# A nanobody against the helix and strand edge of acylphosphatase-2

The surface this nanobody covers on acylphosphatase-2 runs from the end of a helix, through a short loop, and along a β-strand whose backbone is open to hydrogen bonding. All the structures and binding effects described here are computed; none has been measured.

Target sequence: MSALTKASGSLKSVDYEVFGRVQGVCFRMYTEEEARKLGVVGWVKNTSQGTVTGQVQGPEDKVNAMKSWLSKVGSPSSRIDRTKFSNEKEISKLDFSGFSTRY

Starting nanobody: DVQLVESGGGLVHPGGSLRLSCAASGRTFNIPLMGWFRQAPGKDREFVAAIVLSGGTTYYADSVQGRFTISRDNDKNSVYLQMNSLKPEDTAVYYCAARQVLEYGGEYYSKEYWGRGTQVTVSS

Numbering is sequential along each chain, with no antibody scheme applied.

At the helix end, the binder's Pro32 and Val101 rest against target Lys72, while its Leu33, Val52 and Tyr59 gather around target Val73. Framework Phe47 covers target Pro76 in the loop. CDR3 follows the strand, where binder Tyr108 and Ser110 pair their backbones with target Thr83 and Asp81. This design is the first running best.

## Trial 1: Val101Ser/Ser110Asp

In predicted binding, the Val101Ser/Ser110Asp variant falls far short of the running best. Binder Val101 normally leans on target Lys72, and Ser110 hydrogen-bonds to the backbone of target Ile80 and Asp81, but the variant has no reliable placement. An aspartate beside Asp81 could be repelled, though losing the valine's hydrophobic contact may also matter.

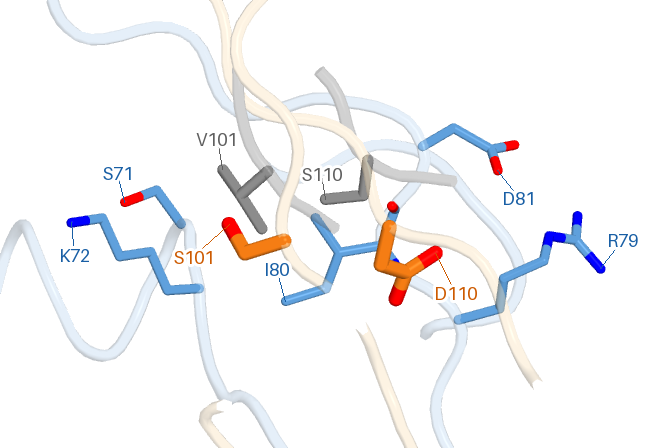
Val101Ser/Ser110Asp near target Lys72, Ile80 and Asp81, with old side chains gray, new ones orange and target residues blue. The close-ups each come from a single predicted structure, whose polar contacts are dashed; the discussion ignores those that don't recur across predictions.

## Trial 2: Tyr59Lys/Glu112Phe

Introducing Tyr59Lys/Glu112Phe sharply lowers predicted affinity. In the starting design, Tyr59 hydrogen-bonds to target Trp69 and covers Val73, while Glu112 lies against target Arg79. No convincing complex emerges for the variant, perhaps because it puts a charge on a hydrophobic patch while removing an acid from beside an arginine.

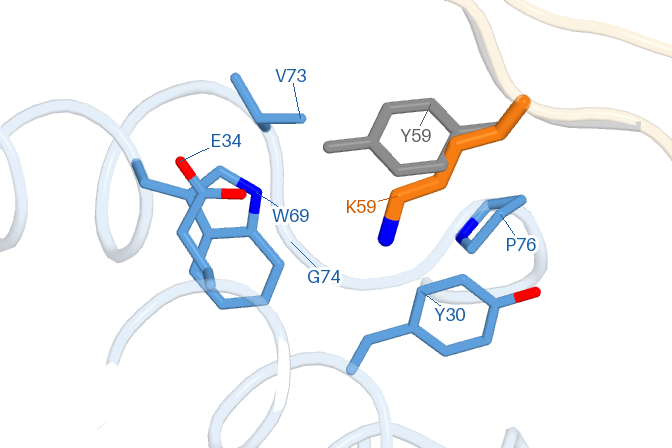
Tyr59Lys laid onto the earlier pose, near target Trp69, Val73 and Pro76.

## Trial 3: Arg99Thr/Ser110Ile

Carrying Arg99Thr/Ser110Ile, the modeled complex appears far less stable than the running best, and its geometry is uncertain. Binder Arg99 hydrogen-bonds to the backbone of target Val73 and Ser78, a reach threonine probably cannot match. Isoleucine at binder position 110 may also be too bulky so close to the strand.

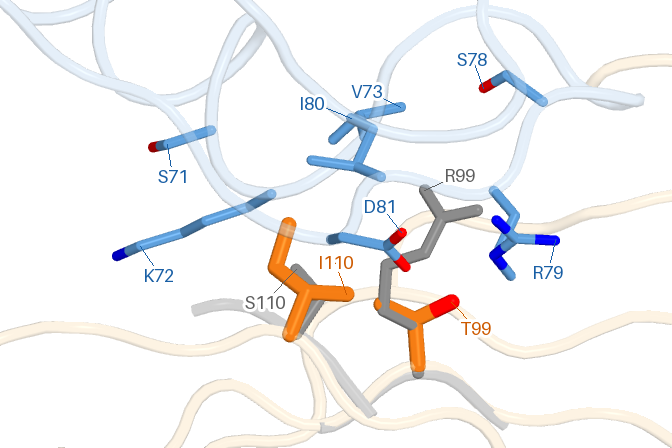
Arg99Thr/Ser110Ile laid onto the earlier pose, near target Val73, Ser78, Ile80 and Asp81.

## Trial 4: Tyr59Met/Gly106Asn

With Tyr59Met/Gly106Asn, predicted binding moves upward. Binder Met59 keeps the contact with target Val73 but gives up the hydrogen bond to Trp69. Where Gly106 has no steady contact, Asn106 pairs backbone to backbone with target Phe85 and adds further hydrogen bonding to that residue's main chain. Elsewhere, binder Arg99 gains a bond to the backbone of target Lys72, and Ser110 loses its bond to target Ile80.

Longer pairing along the strand is a plausible source of the gain, although the methionine's share cannot be separated out. Both mutations enter the running best.

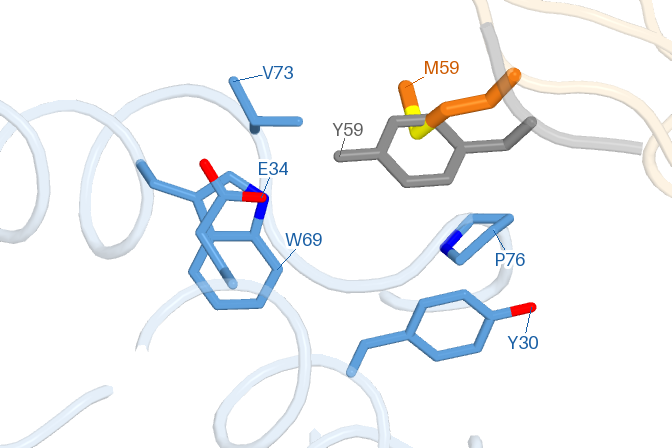
Tyr59Met near target Trp69, Val73 and Pro76.

## Trial 5: Met59Asn/Arg99Lys

When Met59Asn/Arg99Lys is modeled, the complex is strongly destabilized and has no well-defined arrangement. Lysine keeps the charge of binder Arg99 but lacks the broad guanidinium group, which probably helps it span the backbone of target Lys72, Val73 and Ser78. Asparagine also offers target Val73 less hydrophobic surface than methionine does.

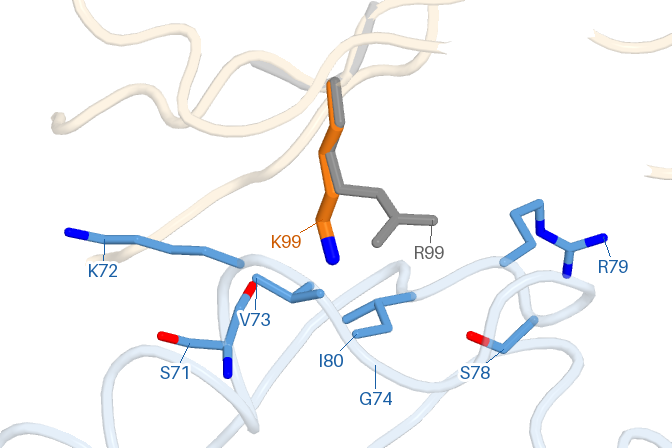
Arg99Lys laid onto the earlier pose, near target Lys72, Val73 and Ser78.

## Trial 6: Glu103Gln/Ser110Ala

Once Glu103Gln/Ser110Ala is introduced, the nanobody is predicted to bind more tightly. Binder Ala110 retains the backbone bond to target Asp81 and now nestles against Ile80, whereas the serine leans on Asp81. A small nonpolar side chain seems to suit this spot. Binder residue 103 makes no steady contact in either form, though removing its charge could contribute. Both mutations are carried forward.

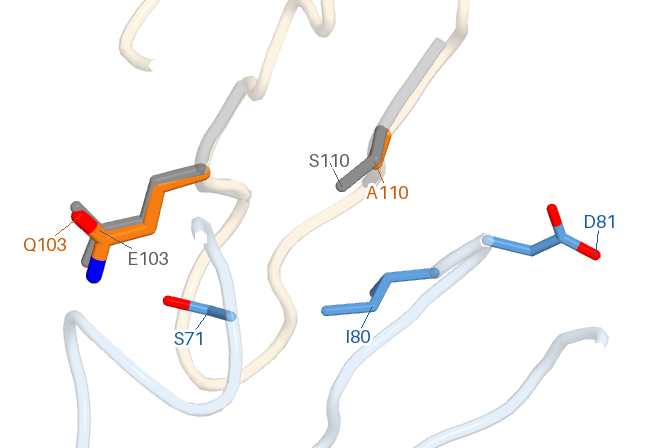
Glu103Gln/Ser110Ala with target Ser71, Ile80 and Asp81.

## Trial 7: Pro32Val/Asn106Arg

The Pro32Val/Asn106Arg variant greatly underperforms the running best in predicted binding. Binder Pro32 ordinarily touches target Lys72, and Asn106 bonds to target Phe85; the variant cannot be placed with any certainty. Replacing proline may loosen CDR1, and arginine may sit poorly near the positive charge of target Lys84.

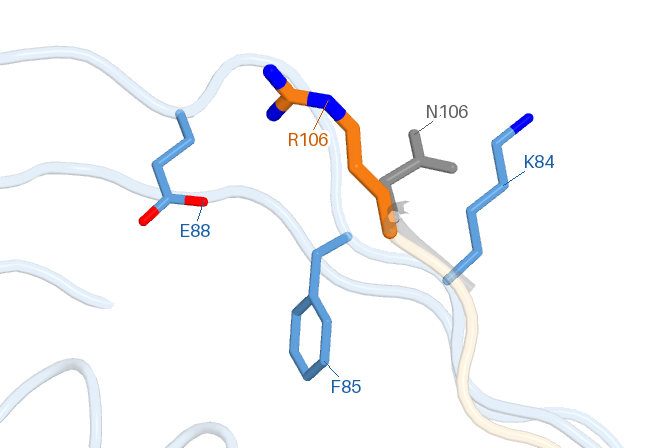
Asn106Arg near target Lys84, Phe85 and Glu88.

## Trial 8: Val52Ile/Tyr108Thr

Introducing Val52Ile/Tyr108Thr lowers computed affinity by a large margin, leaving no dependable binding mode. Besides pairing with target Thr83, binder Tyr108 lies against target Ser71 and Phe85, bridging helix and strand. Threonine is probably too small for that role. The extra bulk at binder position 52 could also crowd its contact with target Val73.

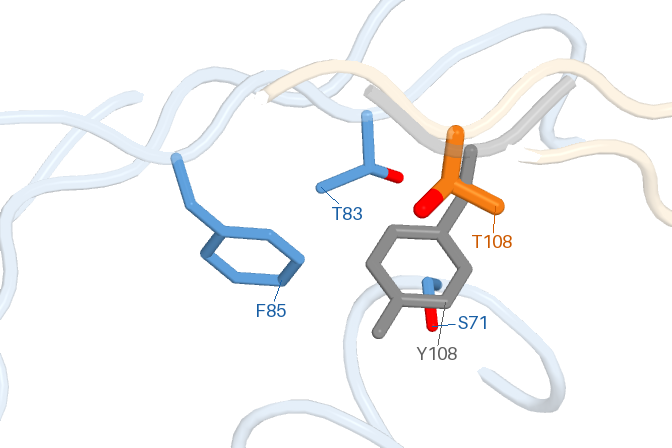
Tyr108Thr near target Ser71, Thr83 and Phe85.

## Trial 9: Leu33Lys/Tyr108Gln

Carrying Leu33Lys/Tyr108Gln, the predicted complex looks much less stable than the running best, with no settled orientation. Binder Leu33 only grazes target Lys72 and Val73, but a lysine there would bring like charges together. At binder position 108, glutamine lacks the broad ring that tyrosine presents to target Phe85.

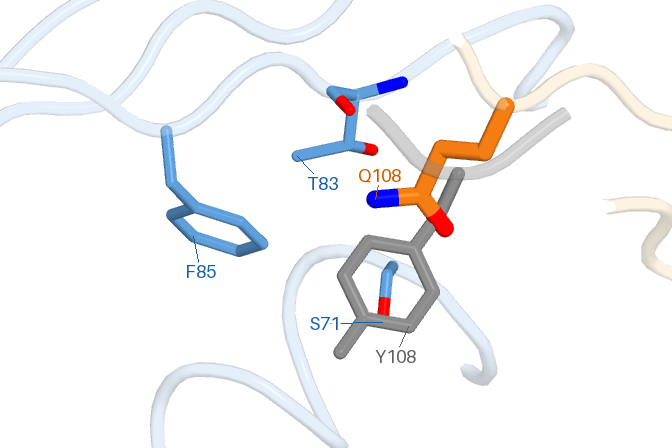
Tyr108Gln laid onto the earlier pose, near target Ser71, Thr83 and Phe85.

## Trial 10: Asn106Tyr/Tyr108Lys

With Asn106Tyr/Tyr108Lys, predicted binding drops steeply, and the new contacts cannot be read reliably. Both original binder residues engage target Phe85, the asparagine by hydrogen bonding and the tyrosine by packing. In this combination, a ring at position 106 apparently does not make up for the one removed from 108.

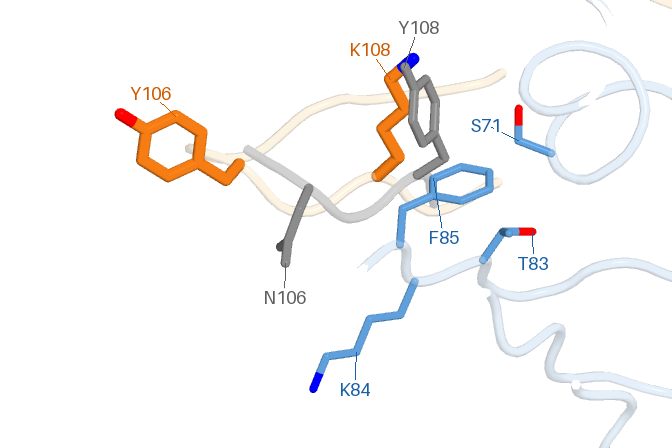
Asn106Tyr/Tyr108Lys laid onto the earlier pose, near target Ser71, Thr83, Lys84 and Phe85.

## Trial 11: Ala110Asp/Lys111Tyr

When Ala110Asp/Lys111Tyr is modeled, the complex is severely destabilized and loses its defined fit. Binder Ala110 sits against target Ile80, while Lys111 has no lasting target contact. As in trial 1, a carboxylate between a hydrophobic side chain and target Asp81 is a likely problem, but again it comes with another mutation.

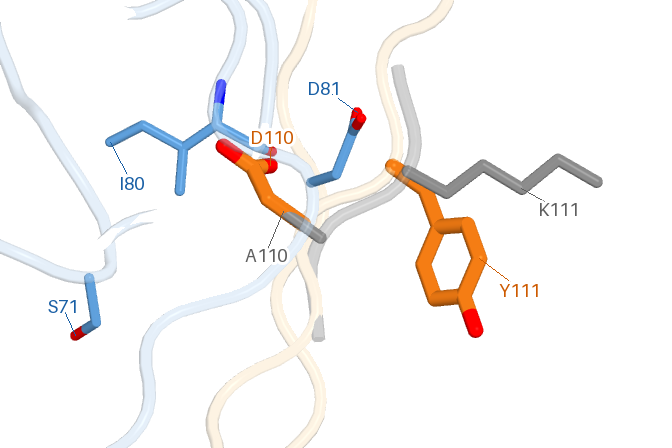
Ala110Asp/Lys111Tyr with target Ser71, Ile80 and Asp81.

## Trial 12: Asn106Leu/Tyr108Asn

Once Asn106Leu/Tyr108Asn is introduced, the nanobody is expected to be a far weaker binder, and its position on the target is unresolved. Leucine resembles Asn106 in size, but its side chain cannot hydrogen-bond to the backbone of target Phe85. Asparagine at binder position 108 would probably leave the surface between target Ser71 and Phe85 poorly covered.

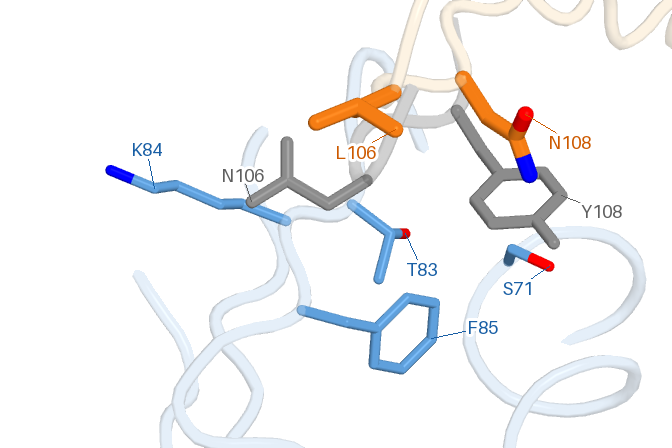
Asn106Leu/Tyr108Asn laid onto the earlier pose, near target Ser71, Thr83, Lys84 and Phe85.

## Trial 13: Leu33Ile/Asn106Ser

The Leu33Ile/Asn106Ser variant trails the running best in predicted binding. Like the leucine, binder Ile33 just brushes target Lys72 and Val73, and Ser106 reproduces the asparagine's hydrogen bonding to target Phe85. The contacts do not explain the decline, though they suggest that a small polar residue can maintain the strand pairing.

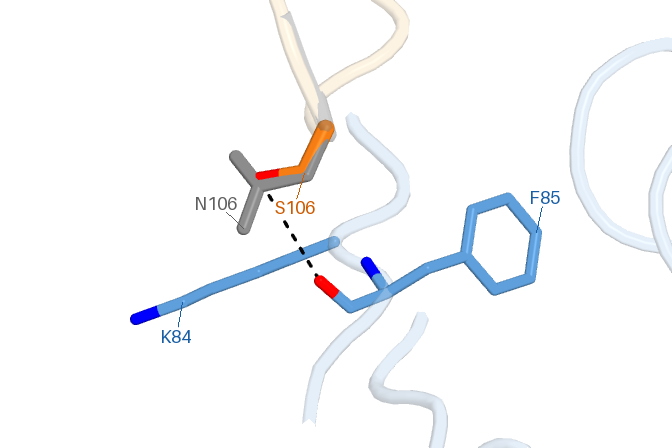
Asn106Ser near target Lys84 and Phe85.

## Trial 14: Pro32Asn/Glu112Ala

Introducing Pro32Asn/Glu112Ala greatly reduces predicted affinity, and no trustworthy complex results. The mutations replace the binder's proline against target Lys72 and its glutamate against target Arg79. This echoes trials 7 and 2, so the cost could lie in CDR1 rigidity, the lost negative charge, or both.

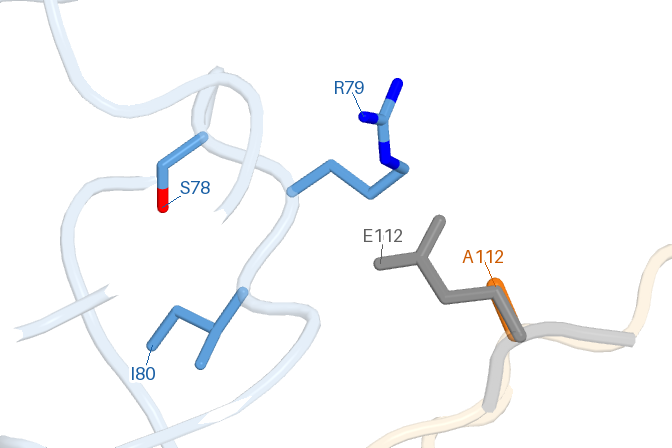
Glu112Ala near target Ser78, Arg79 and Ile80.

## Trial 15: Leu33Phe/Tyr108His

Carrying Leu33Phe/Tyr108His, the computed complex appears far less stable than the running best, and its interface is ill-defined. Histidine keeps a ring at binder position 108, but a smaller, more polar one that may fit target Ser71 and Phe85 poorly. Phenylalanine could also turn the leucine's light contact with the target helix into a clash.

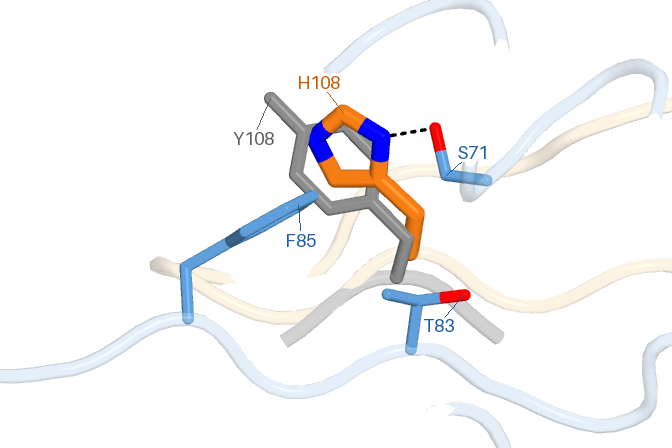
Tyr108His near target Ser71, Thr83 and Phe85.

## Trial 16: Met59Tyr/Tyr108Glu

With Met59Tyr/Tyr108Glu, predicted binding moves sharply downward, and no clear docking remains. Tyrosine at binder position 59 already fits against target Val73 in the starting design. Suspicion therefore falls more on Glu108, which would put a charge where the ring meets target Phe85, though this trial does not isolate it.

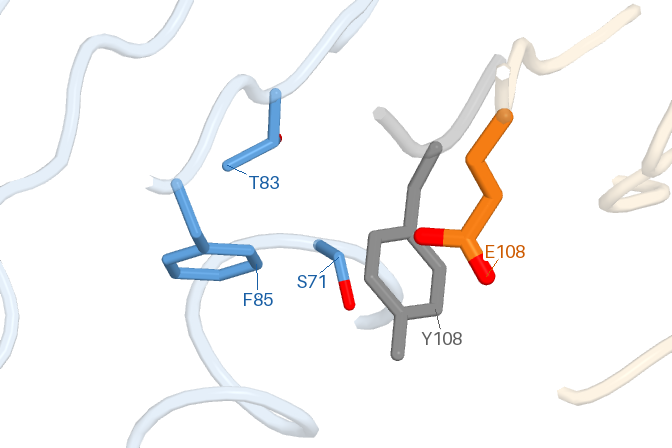
Tyr108Glu laid onto the earlier pose, near target Ser71, Thr83 and Phe85.

## Trial 17: Glu107Thr/Glu112Asp

When Glu107Thr/Glu112Asp is modeled, the complex is stabilized, and both mutations join the running best. Binder Glu107 forms a salt bridge with target Arg82 and touches Lys84, whereas Thr107 simply rests against Arg82. Binder Asp112 keeps the glutamate's charge but only skims target Arg79. These contacts do not account for the gain. One possibility is that β-branched threonine favors the extended backbone needed for strand pairing.

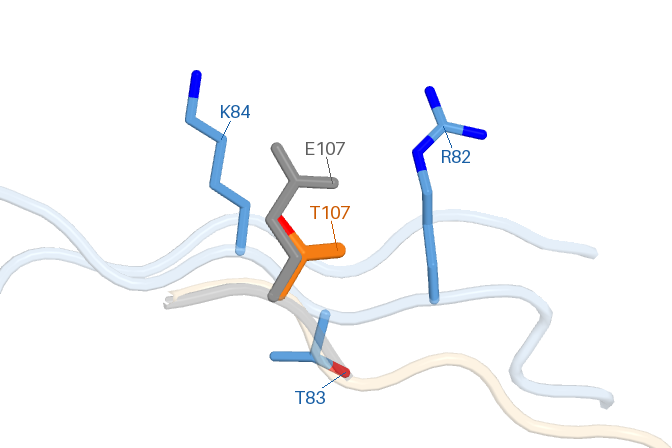
Glu107Thr near target Arg82, Thr83 and Lys84.

## The best design: Tyr59Met/Glu103Gln/Gly106Asn/Glu107Thr/Ser110Ala/Glu112Asp

The overall best combines the mutations of trials 4, 6 and 17. It is predicted to bind far better than the starting nanobody, and its interface is modeled with confidence.

Final sequence: DVQLVESGGGLVHPGGSLRLSCAASGRTFNIPLMGWFRQAPGKDREFVAAIVLSGGTTMYADSVQGRFTISRDNDKNSVYLQMNSLKPEDTAVYYCAARQVLQYGNTYYAKDYWGRGTQVTVSS

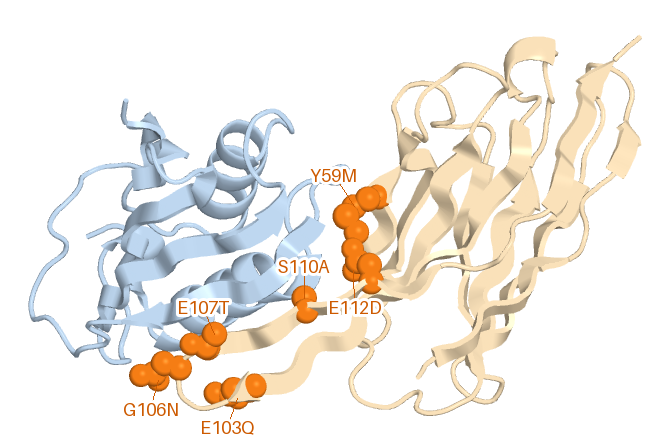
The whole final complex, with the target pale blue, the binder pale orange and side chains that differ from the start as orange spheres.

## What this target wants from a binder

The predictions favor a CDR3 that pairs with the target strand, with binder positions 106, 108 and 110 bonding to the backbone of Phe85, Thr83 and Asp81. Because the mutations come in pairs, individual side-chain preferences are inferences. They point to a small polar residue at 106, preferably asparagine, tyrosine at 108 across target Ser71 and Phe85, and alanine at 110 against target Ile80. In between, binder Thr107 and Tyr109 contact target Arg82, where the salt bridge appears dispensable.

Around the helix and loop, the favored binder keeps Arg99 for backbone hydrogen bonds, Pro32 and Val101 against target Lys72, and Phe47 over target Pro76. It also has hydrophobic bulk at 59 for target Val73 and an acid at 112 near target Arg79.

The predictions argue against replacing binder Tyr108, Arg99 or Pro32. They also disfavor aspartate or isoleucine at 110, large or hydrophobic side chains at 106, lysine or asparagine at 59, and nonpolar residues at 112.